# A minibinder for Cystatin-B-like

The target was the Cystatin-B-like protein from Galloanserae.

Target sequence: MLCGGASATKPATSETQKIADEVKPQLEEKEGKTFDVFTAVEFKTQVVAGTNYFIKVHVGNDEFVHLRVFKSLPHENKPLSLHGYQSSKLKHDELTYF

Starting binder: QSRLARIFMNVLRKFYEGKIEELKDEYSVEELKIIVDIVEELIKEFEDEEEVDVALDENMRVRMSLRKLRDRLKEAVRKLEARQ

Predicted complex (target, then binder):
């Protein structure tokens, strides 16, 4: 068990990518553009009445976006929802609980 | 928020406060068993985490063990079943 930020932020998995892909259309609508590169690189989570996923996504040209994706409780079976995002991020900008 | 979400958040709060035993007077066995199932699914989702980050409200963020929550909640359910 590591102390500090490393204990909360983890490398993206295939499930992380699936979550990002599901909300990608929502981001594209809000940004008014499409993303040809959309690779989840790391994430962290926060339990609420459901789970917030904070995901760092590489979008090409050394540019990153941070997503806040809400996943409802298992028994509610609702679609994933993009609840917030931060654009124009750099590779080493840390994920926060935004 | 749904009733299930409200129960879930109250369970997390009671666990954090060390008051899990009060749930036996607030909720039915059936309701608490649903919350146990939810916690089990979250444990599977976060299986490599000893503790998870939880937002109890916008001003209160804590870390908690889902496995300890599950164990304490199961104990409360067992005791409530024994009373019925």
């Amino acid at each position: 068990m590591l102390c500090g930020g490393a204990s909360a932020t983890k490398p993206a998995t295939s499930e992380t990518q699936k979550i990002a892909d599901e909300v990608k259309p929502q981001l594209e609508e809000k940004e008014g553009k499409t993303f040809d590169v959309f690779t989840a690189v790391e994430f962290k989570t926060q339990v609420v009445a459901g789970t917030n996923y904070f995901i760092k996504v590489h979008v090409g040209n050394d540019e990153f976006v941070h997503l806040r994706v809400f996943k409802s409780l298992p028994h509610e079976n609702k679609p994933l929802s993009l609840h917030g995002y931060q654009s124009s991020k750099l590779k080493h900008d840390e994920l926060t609980y935004f | 928020q749904s009733r299930l979400a409200r129960i879930f958040m109250n369970v997390l709060r009671k666990f954090y406060e060390g008051k899990i035993e009060e749930l036996k007077d607030e909720y039915s066995v059936e309701e608490l068993k649903i919350i146990v199932d939810i916690v089990e699914e979250l444990i599977k989702e976060f299986e490599d985490e000893e503790e998870v980050d939880v937002a109890l409200d916008e001003n209160m963020r804590v870390r908690m063990s889902l496995r300890k929550l599950r164990d304490r909640l199961k104990e409360a359910v067992r005791k409530l079943e024994a009373r019925q």

Every structure and every change in binding described here came from a computer model's assessment of predicted interfaces, and none was measured.

## Around the target's Val47

The first mutant paired L12Y with V52A, and it was computed to be highly unfavorable. In the starting design, our template, Leu12 on the first helix only grazed the target's Val47 and Val48, while Val52 on the first strand rested against Val47. The mutant could not be placed reliably on the target. Alanine may have left a gap, or tyrosine may have pushed a hydroxyl into greasy surroundings, but we could not separate the two.

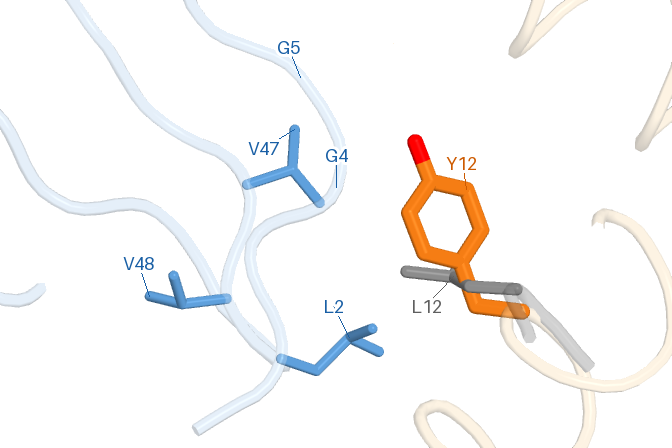
L12Y near the target's Val47 and Val48, with the old side chain in gray, the new one in orange and target residues in blue. Dashes in these pictures mark polar contacts in a single prediction; the text goes by what most predictions agree on, which may be fewer bonds.

Next came F46K, in a binder loop, and it was predicted to be helpful. Phe46 had lain against the target's Thr45, Val47 and Thr51. Lysine kept the contact with Val47 and made a hydrogen bond to Thr45. Threonine offers a hydroxyl as well as a methyl group, so a carbon chain with a polar tip plausibly suited this spot better than a nonpolar ring. This mutant became the template.

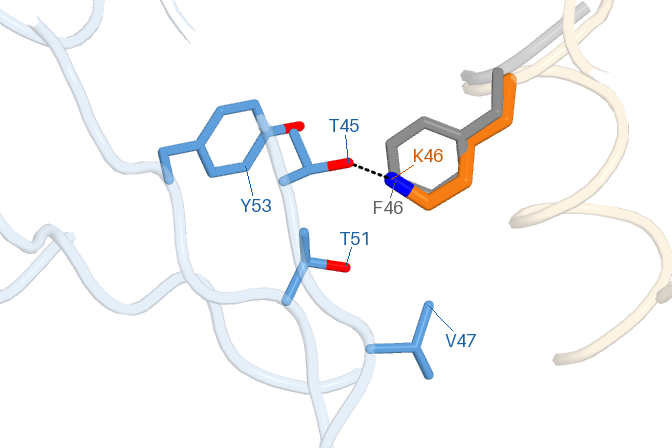
F46K beside the target's Thr45, Val47, Thr51 and Tyr53.

K46Q together with V54M was predicted to be harmless, though no improvement. Glutamine hydrogen-bonded to the target's Thr45 and touched Val47 just as lysine had, and methionine took over valine's place against Val47 from the first strand. Elsewhere, the binder's Phe8 reached the target's Val48, and its Glu45 gained contact and a hydrogen bond with Thr51, to no net benefit. Position 46 apparently did not need a positive charge. We kept the template.

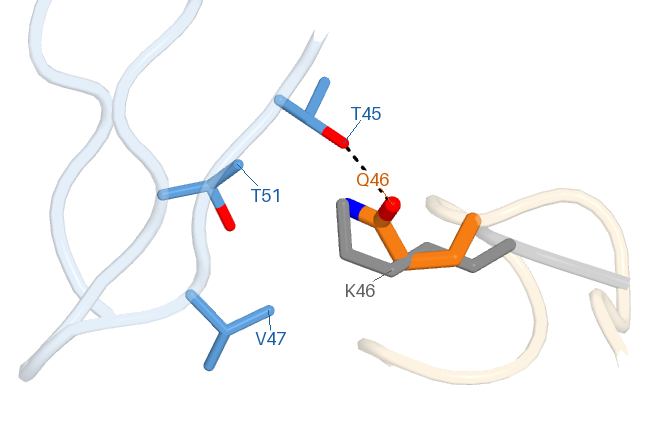
K46Q with the target's Thr45, Val47 and Thr51.

## The binder's N-terminal region and first strand

At the very start of the binder chain, S2R was computed to be unfavorable. Ser2 had made a hydrogen bond to the target's Glu76. You might expect arginine to pair well with a glutamate, yet it held no consistent contact with the target. Perhaps the short serine put its hydroxyl at just the distance that the long, flexible arginine overshot. Serine stayed.

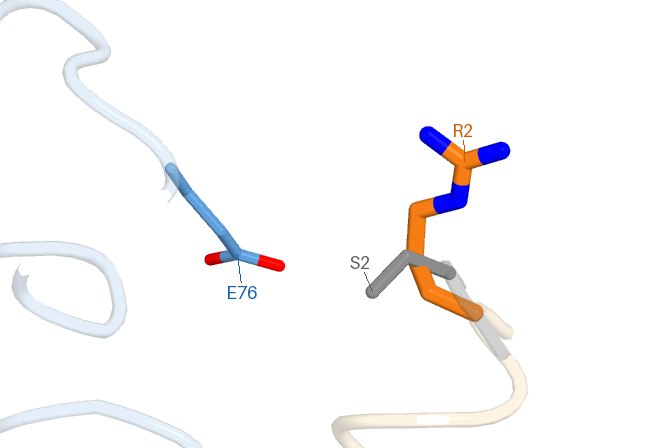
S2R and the target's Glu76.

The prediction for D53G was that it would be very harmful. Asp53, in the binder's first strand, had made a backbone-to-backbone hydrogen bond with the target's Val47, and had both touched and hydrogen-bonded to Tyr97. With glycine, the model found no dependable binding arrangement. Glycine can still make backbone hydrogen bonds, so the likelier costs were the missing side chain and a floppier strand. The swap was dropped.

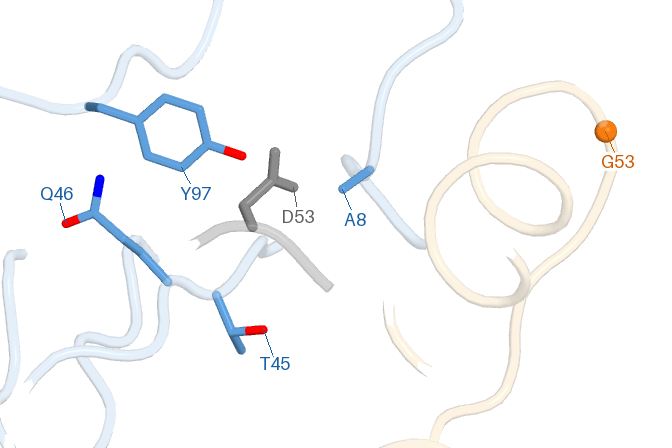
D53G, laid onto the template's pose, with the target's Ala8, Thr45, Gln46 and Tyr97.

Back on the first helix, L12F was computed to be neutral. Where leucine had only brushed the target's Val47 and Val48, phenylalanine settled against Val47, but the closer fit bought nothing, and the template kept leucine. Since an aromatic ring could fit here, suspicion for the first mutant shifted toward tyrosine's hydroxyl or the V52A swap.

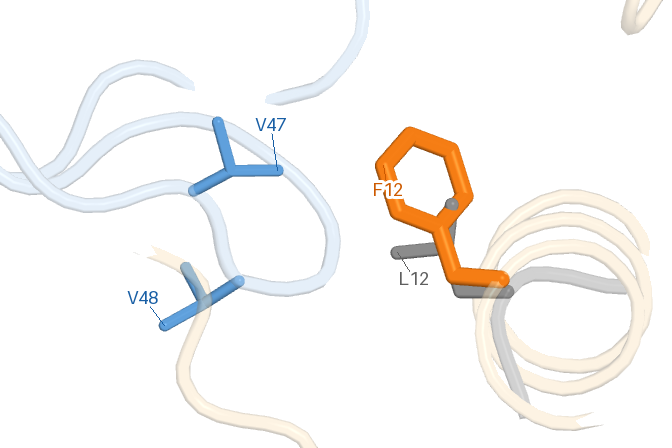
L12F next to the target's Val47 and Val48.

## The His75 side and the margins of the interface

A5G and D37E, made together, were computed to be favorable. On the binder's third helix, Asp37 had scarcely reached the target's His75, whereas glutamate, longer by one carbon, hydrogen-bonded to it. On the first helix, position 5 stayed in glancing contact with the target's Ala49, Leu73 and Glu76, and the binder's Phe8 lost its contact with Ala49. The new hydrogen bond was an attractive explanation, but neither swap was tested alone. Both went into the new template.

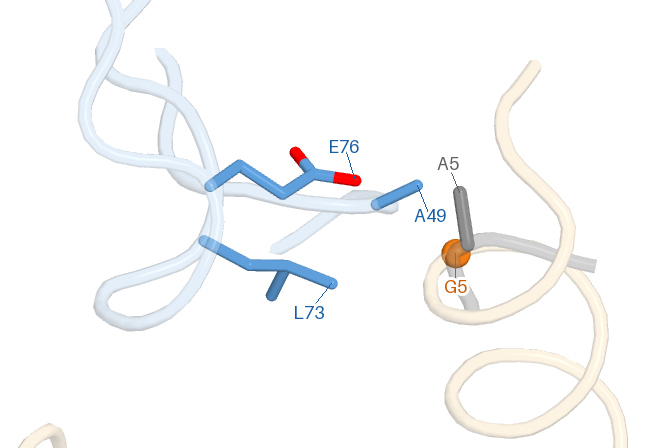
A5G facing the target's Ala49, Leu73 and Glu76.

One position along the third helix, I38M was predicted to be severely harmful. Ile38 had nestled against the target's Leu73, Pro74 and His75, and the methionine mutant had no trustworthy placement. Both side chains are hydrophobic, so shape probably mattered here: a compact, branched isoleucine may have filled this corner in a way that a long, flexible chain could not. Isoleucine was retained.

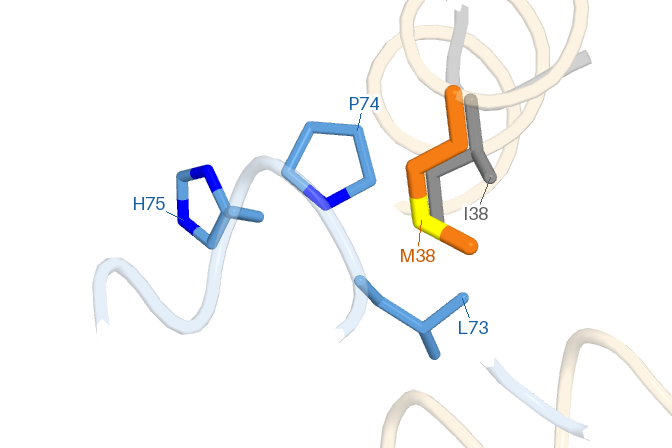
I38M with the target's Leu73, Pro74 and His75.

R63L, on the binder's second strand, was also computed to be strongly unfavorable. Arg63 had only skimmed the target's Ala8, yet with leucine the model could not settle on a complex. So faint a contact did not explain so large an effect. The arginine may have served the binder's own structure, and it stayed in the template.

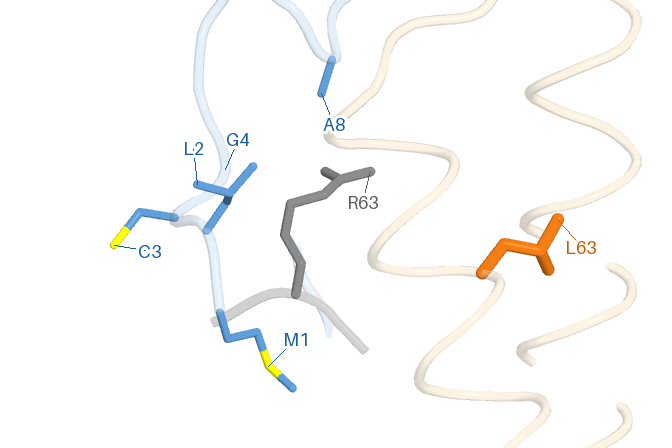
R63L, laid onto the template's pose, near the target's Met1 through Gly4 and Ala8.

Y16L was predicted to be harmless. At this position on the binder's first helix, neither tyrosine nor leucine maintained contact with the target, so there was presumably little at the interface to gain or lose. The template was unchanged.

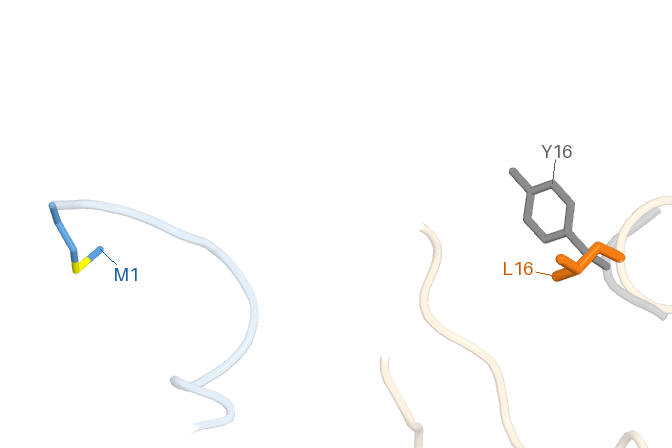
Y16L and the target's Met1.

The combination of E41Q and D53N was computed to be very unfavorable. Each swap turned an acid into its amide. The binder's Glu41, on the third helix, had leaned on the target's Pro74, while Asp53 had bonded to the Val47 backbone and to Tyr97. The mutant gave no convincing complex. After D53G, it was tempting to infer that position 53 needed its carboxylate, but E41Q could have contributed. Neither swap was kept.

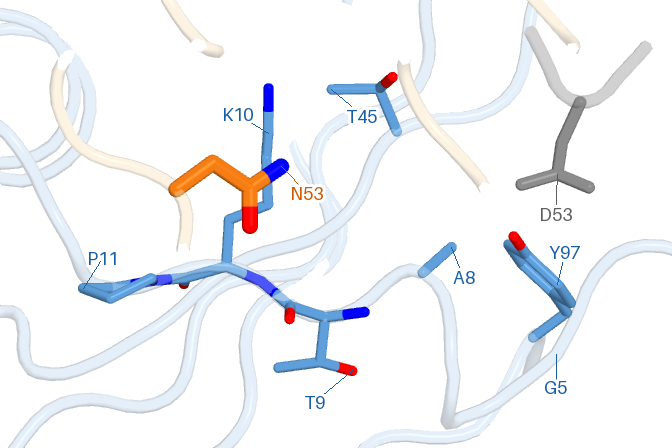
D53N, laid onto the template's pose, among target residues including Ala8, Lys10, Thr45 and Tyr97.

## Thr45, His75 and the hydrophobic patch

Returning to the binder's loop, K46H was predicted to be helpful. Lysine, in this template, offered only its hydrogen bond to the target's Thr45. Histidine kept that bond and also laid its ring against the same residue. Meanwhile, the binder's Glu45 regained a hydrogen bond to the target's Tyr53, and its Val54 lost touch with Val47. A flat ring with polar nitrogens seemed to satisfy both sides of threonine's character. This mutant took over as the template.

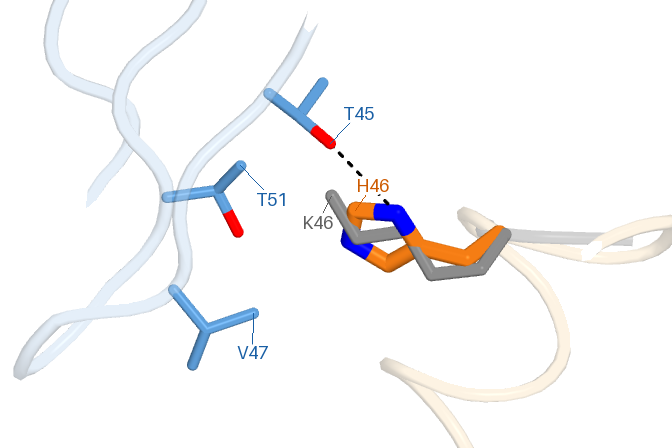
K46H beside the target's Thr45, Val47 and Thr51.

E37S was computed to make no real difference. Serine hydrogen-bonded to the target's His75 from the third helix, as glutamate had. That suggested that neither charge nor length was essential at position 37, and that a polar group able to engage the histidine would do. We carried on with glutamate.

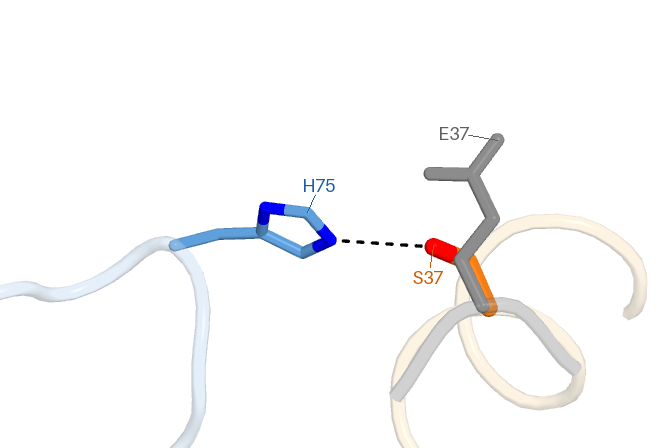
E37S and the target's His75.

For F8V, the computed effect was strongly unfavorable. From the binder's first helix, Phe8 had spanned the target's Val47, Ala49 and Leu73, and valine reached only Leu73. The binder's Val54 came back against Val47, which evidently did not compensate. This patch appeared to need a side chain large enough to cover it, so phenylalanine stayed.

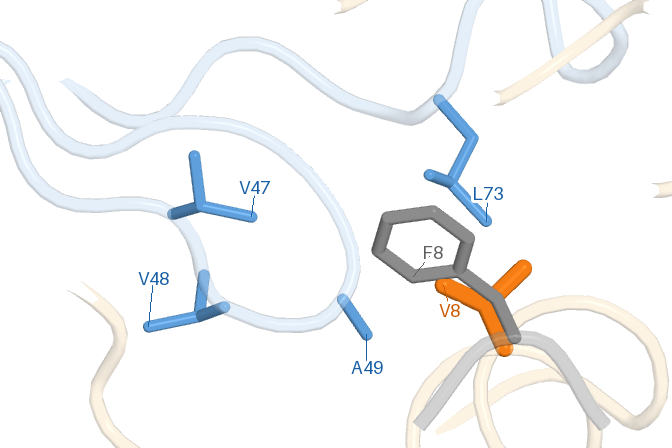
F8V over the target's Val47, Val48, Ala49 and Leu73.

F8K with E45T was likewise predicted to be very harmful, and no reliable complex emerged. The swaps removed the Phe8 ring from that same patch and replaced the binder's Glu45, on the third helix, which had touched the target's Tyr53 and Lys71 and hydrogen-bonded to the tyrosine. Burying a lysine charge among nonpolar residues would be costly, which fitted the F8V result, though the share owed to E45T was unknown. The template stood.

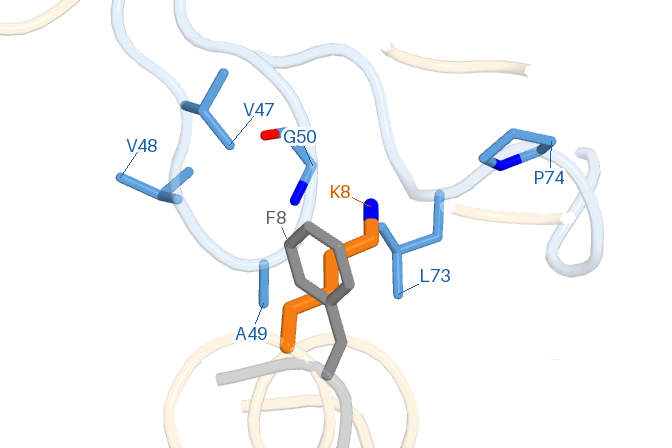
F8K, laid onto the template's pose, with the target's Val47 through Gly50, Leu73 and Pro74.

## The loop at position 46 and the helix leading into it

G5A plus H46L was computed to be highly unfavorable. Alanine restored the original residue at binder position 5, where glycine had lightly touched the target's Ala49, Leu73 and Glu76. Leucine replaced the histidine that had rested on Thr45 and hydrogen-bonded to it. The model could not position this mutant with any certainty. Leucine's side chain cannot form that bond, and alanine had been tolerated earlier, so H46L was the likelier cause, without being proven. Both swaps were discarded.

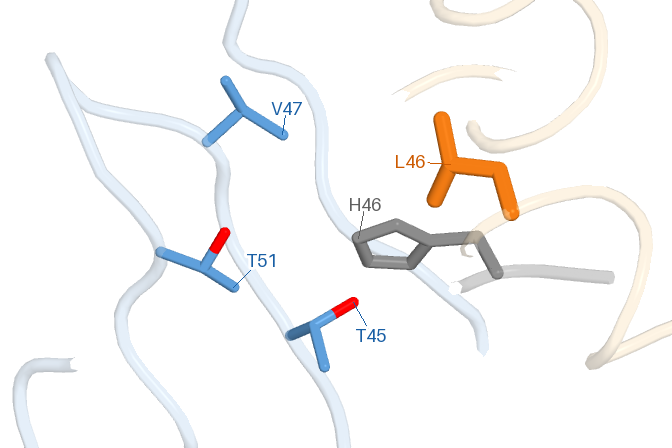
H46L near the target's Thr45, Val47 and Thr51.

On the third helix, E41N with E45G was predicted to be harmless. Asparagine kept glutamate's contact with the target's Pro74. Glycine gave up the contacts with Tyr53 and Lys71, including the hydrogen bond, and the binder's His46 no longer lay against Thr45. The contacts did not explain why those losses cost so little. Still, neither glutamate looked indispensable, which pointed further toward D53N and F8K in the earlier pairs. With no gain, the template remained.

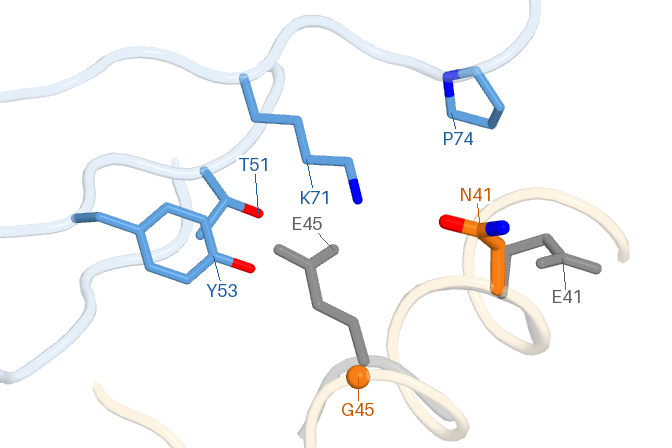
E45G and E41N with the target's Thr51, Tyr53, Lys71 and Pro74.

H46F, which restored the loop's original residue, was predicted to be severely harmful. Phenylalanine touched the target's Thr45 and Val47 and also its Gly5, Ala6 and Ser7, but the hydrogen bond to Thr45 was gone. The binder's Asp53 also stopped resting against Tyr97. Covering more of the target thus seemed a poor substitute for a polar partner to Thr45, and histidine was kept.

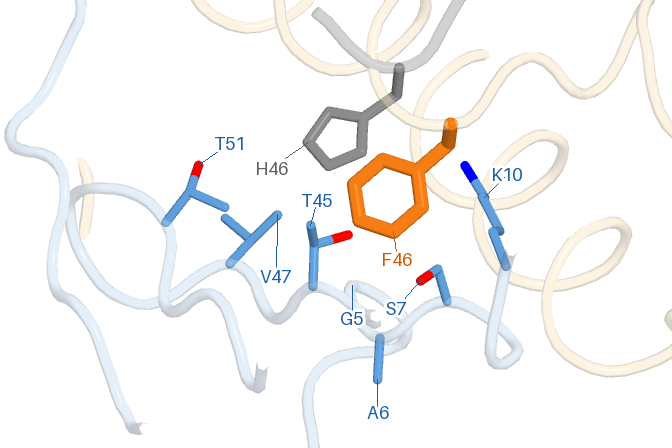
H46F with the target's Gly5, Ala6, Ser7, Thr45 and Val47.

## What the target wanted

The best design was the template reached with K46H. It differed from the start by A5G, D37E and F46H, had a confidently modelled interface, and was predicted to bind far better.

Final binder: QSRLGRIFMNVLRKFYEGKIEELKDEYSVEELKIIVEIVEELIKEHEDEEEVDVALDENMRVRMSLRKLRDRLKEAVRKLEARQ

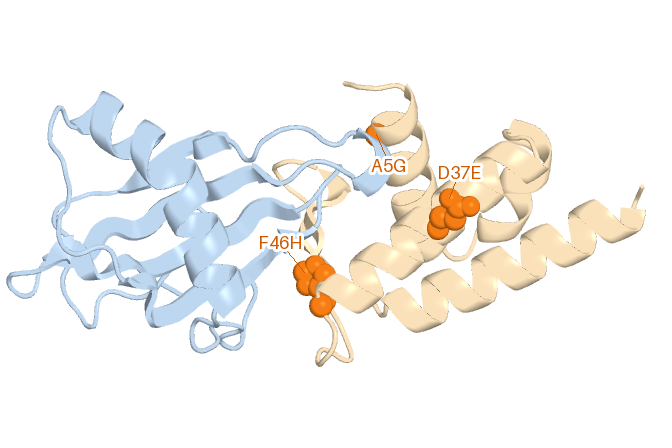
The whole final complex, with the target in pale blue, the binder in pale orange and the side chains that differ from the start as orange spheres.

So what did the predictions favor? They favored a hydrophobic center, with a large ring at binder position 8 across the target's Val47, Ala49 and Leu73, and a branched isoleucine at 38 against Leu73 and Pro74. Alongside it, the binder's first strand held the Val47 backbone through Asp53 and Ala55, with Val52 against Val47 and Asp53 also engaging Tyr97.

Around that center, they favored well-placed polar groups. Binder position 46 did best with a hydrogen-bonding partner for the target's Thr45, histidine above all, with lysine and probably glutamine behind it. Serine suited position 2, opposite Glu76, and either glutamate or serine served at 37, opposite His75. Positions 16, 41 and 45 looked more forgiving, and 12 accepted phenylalanine.

The predictions argued against shrinking Phe8, putting methionine at 38 or arginine at 2, replacing Asp53, and leaving position 46 nonpolar. They also warned against leucine in place of Arg63, even though that arginine hardly met the target.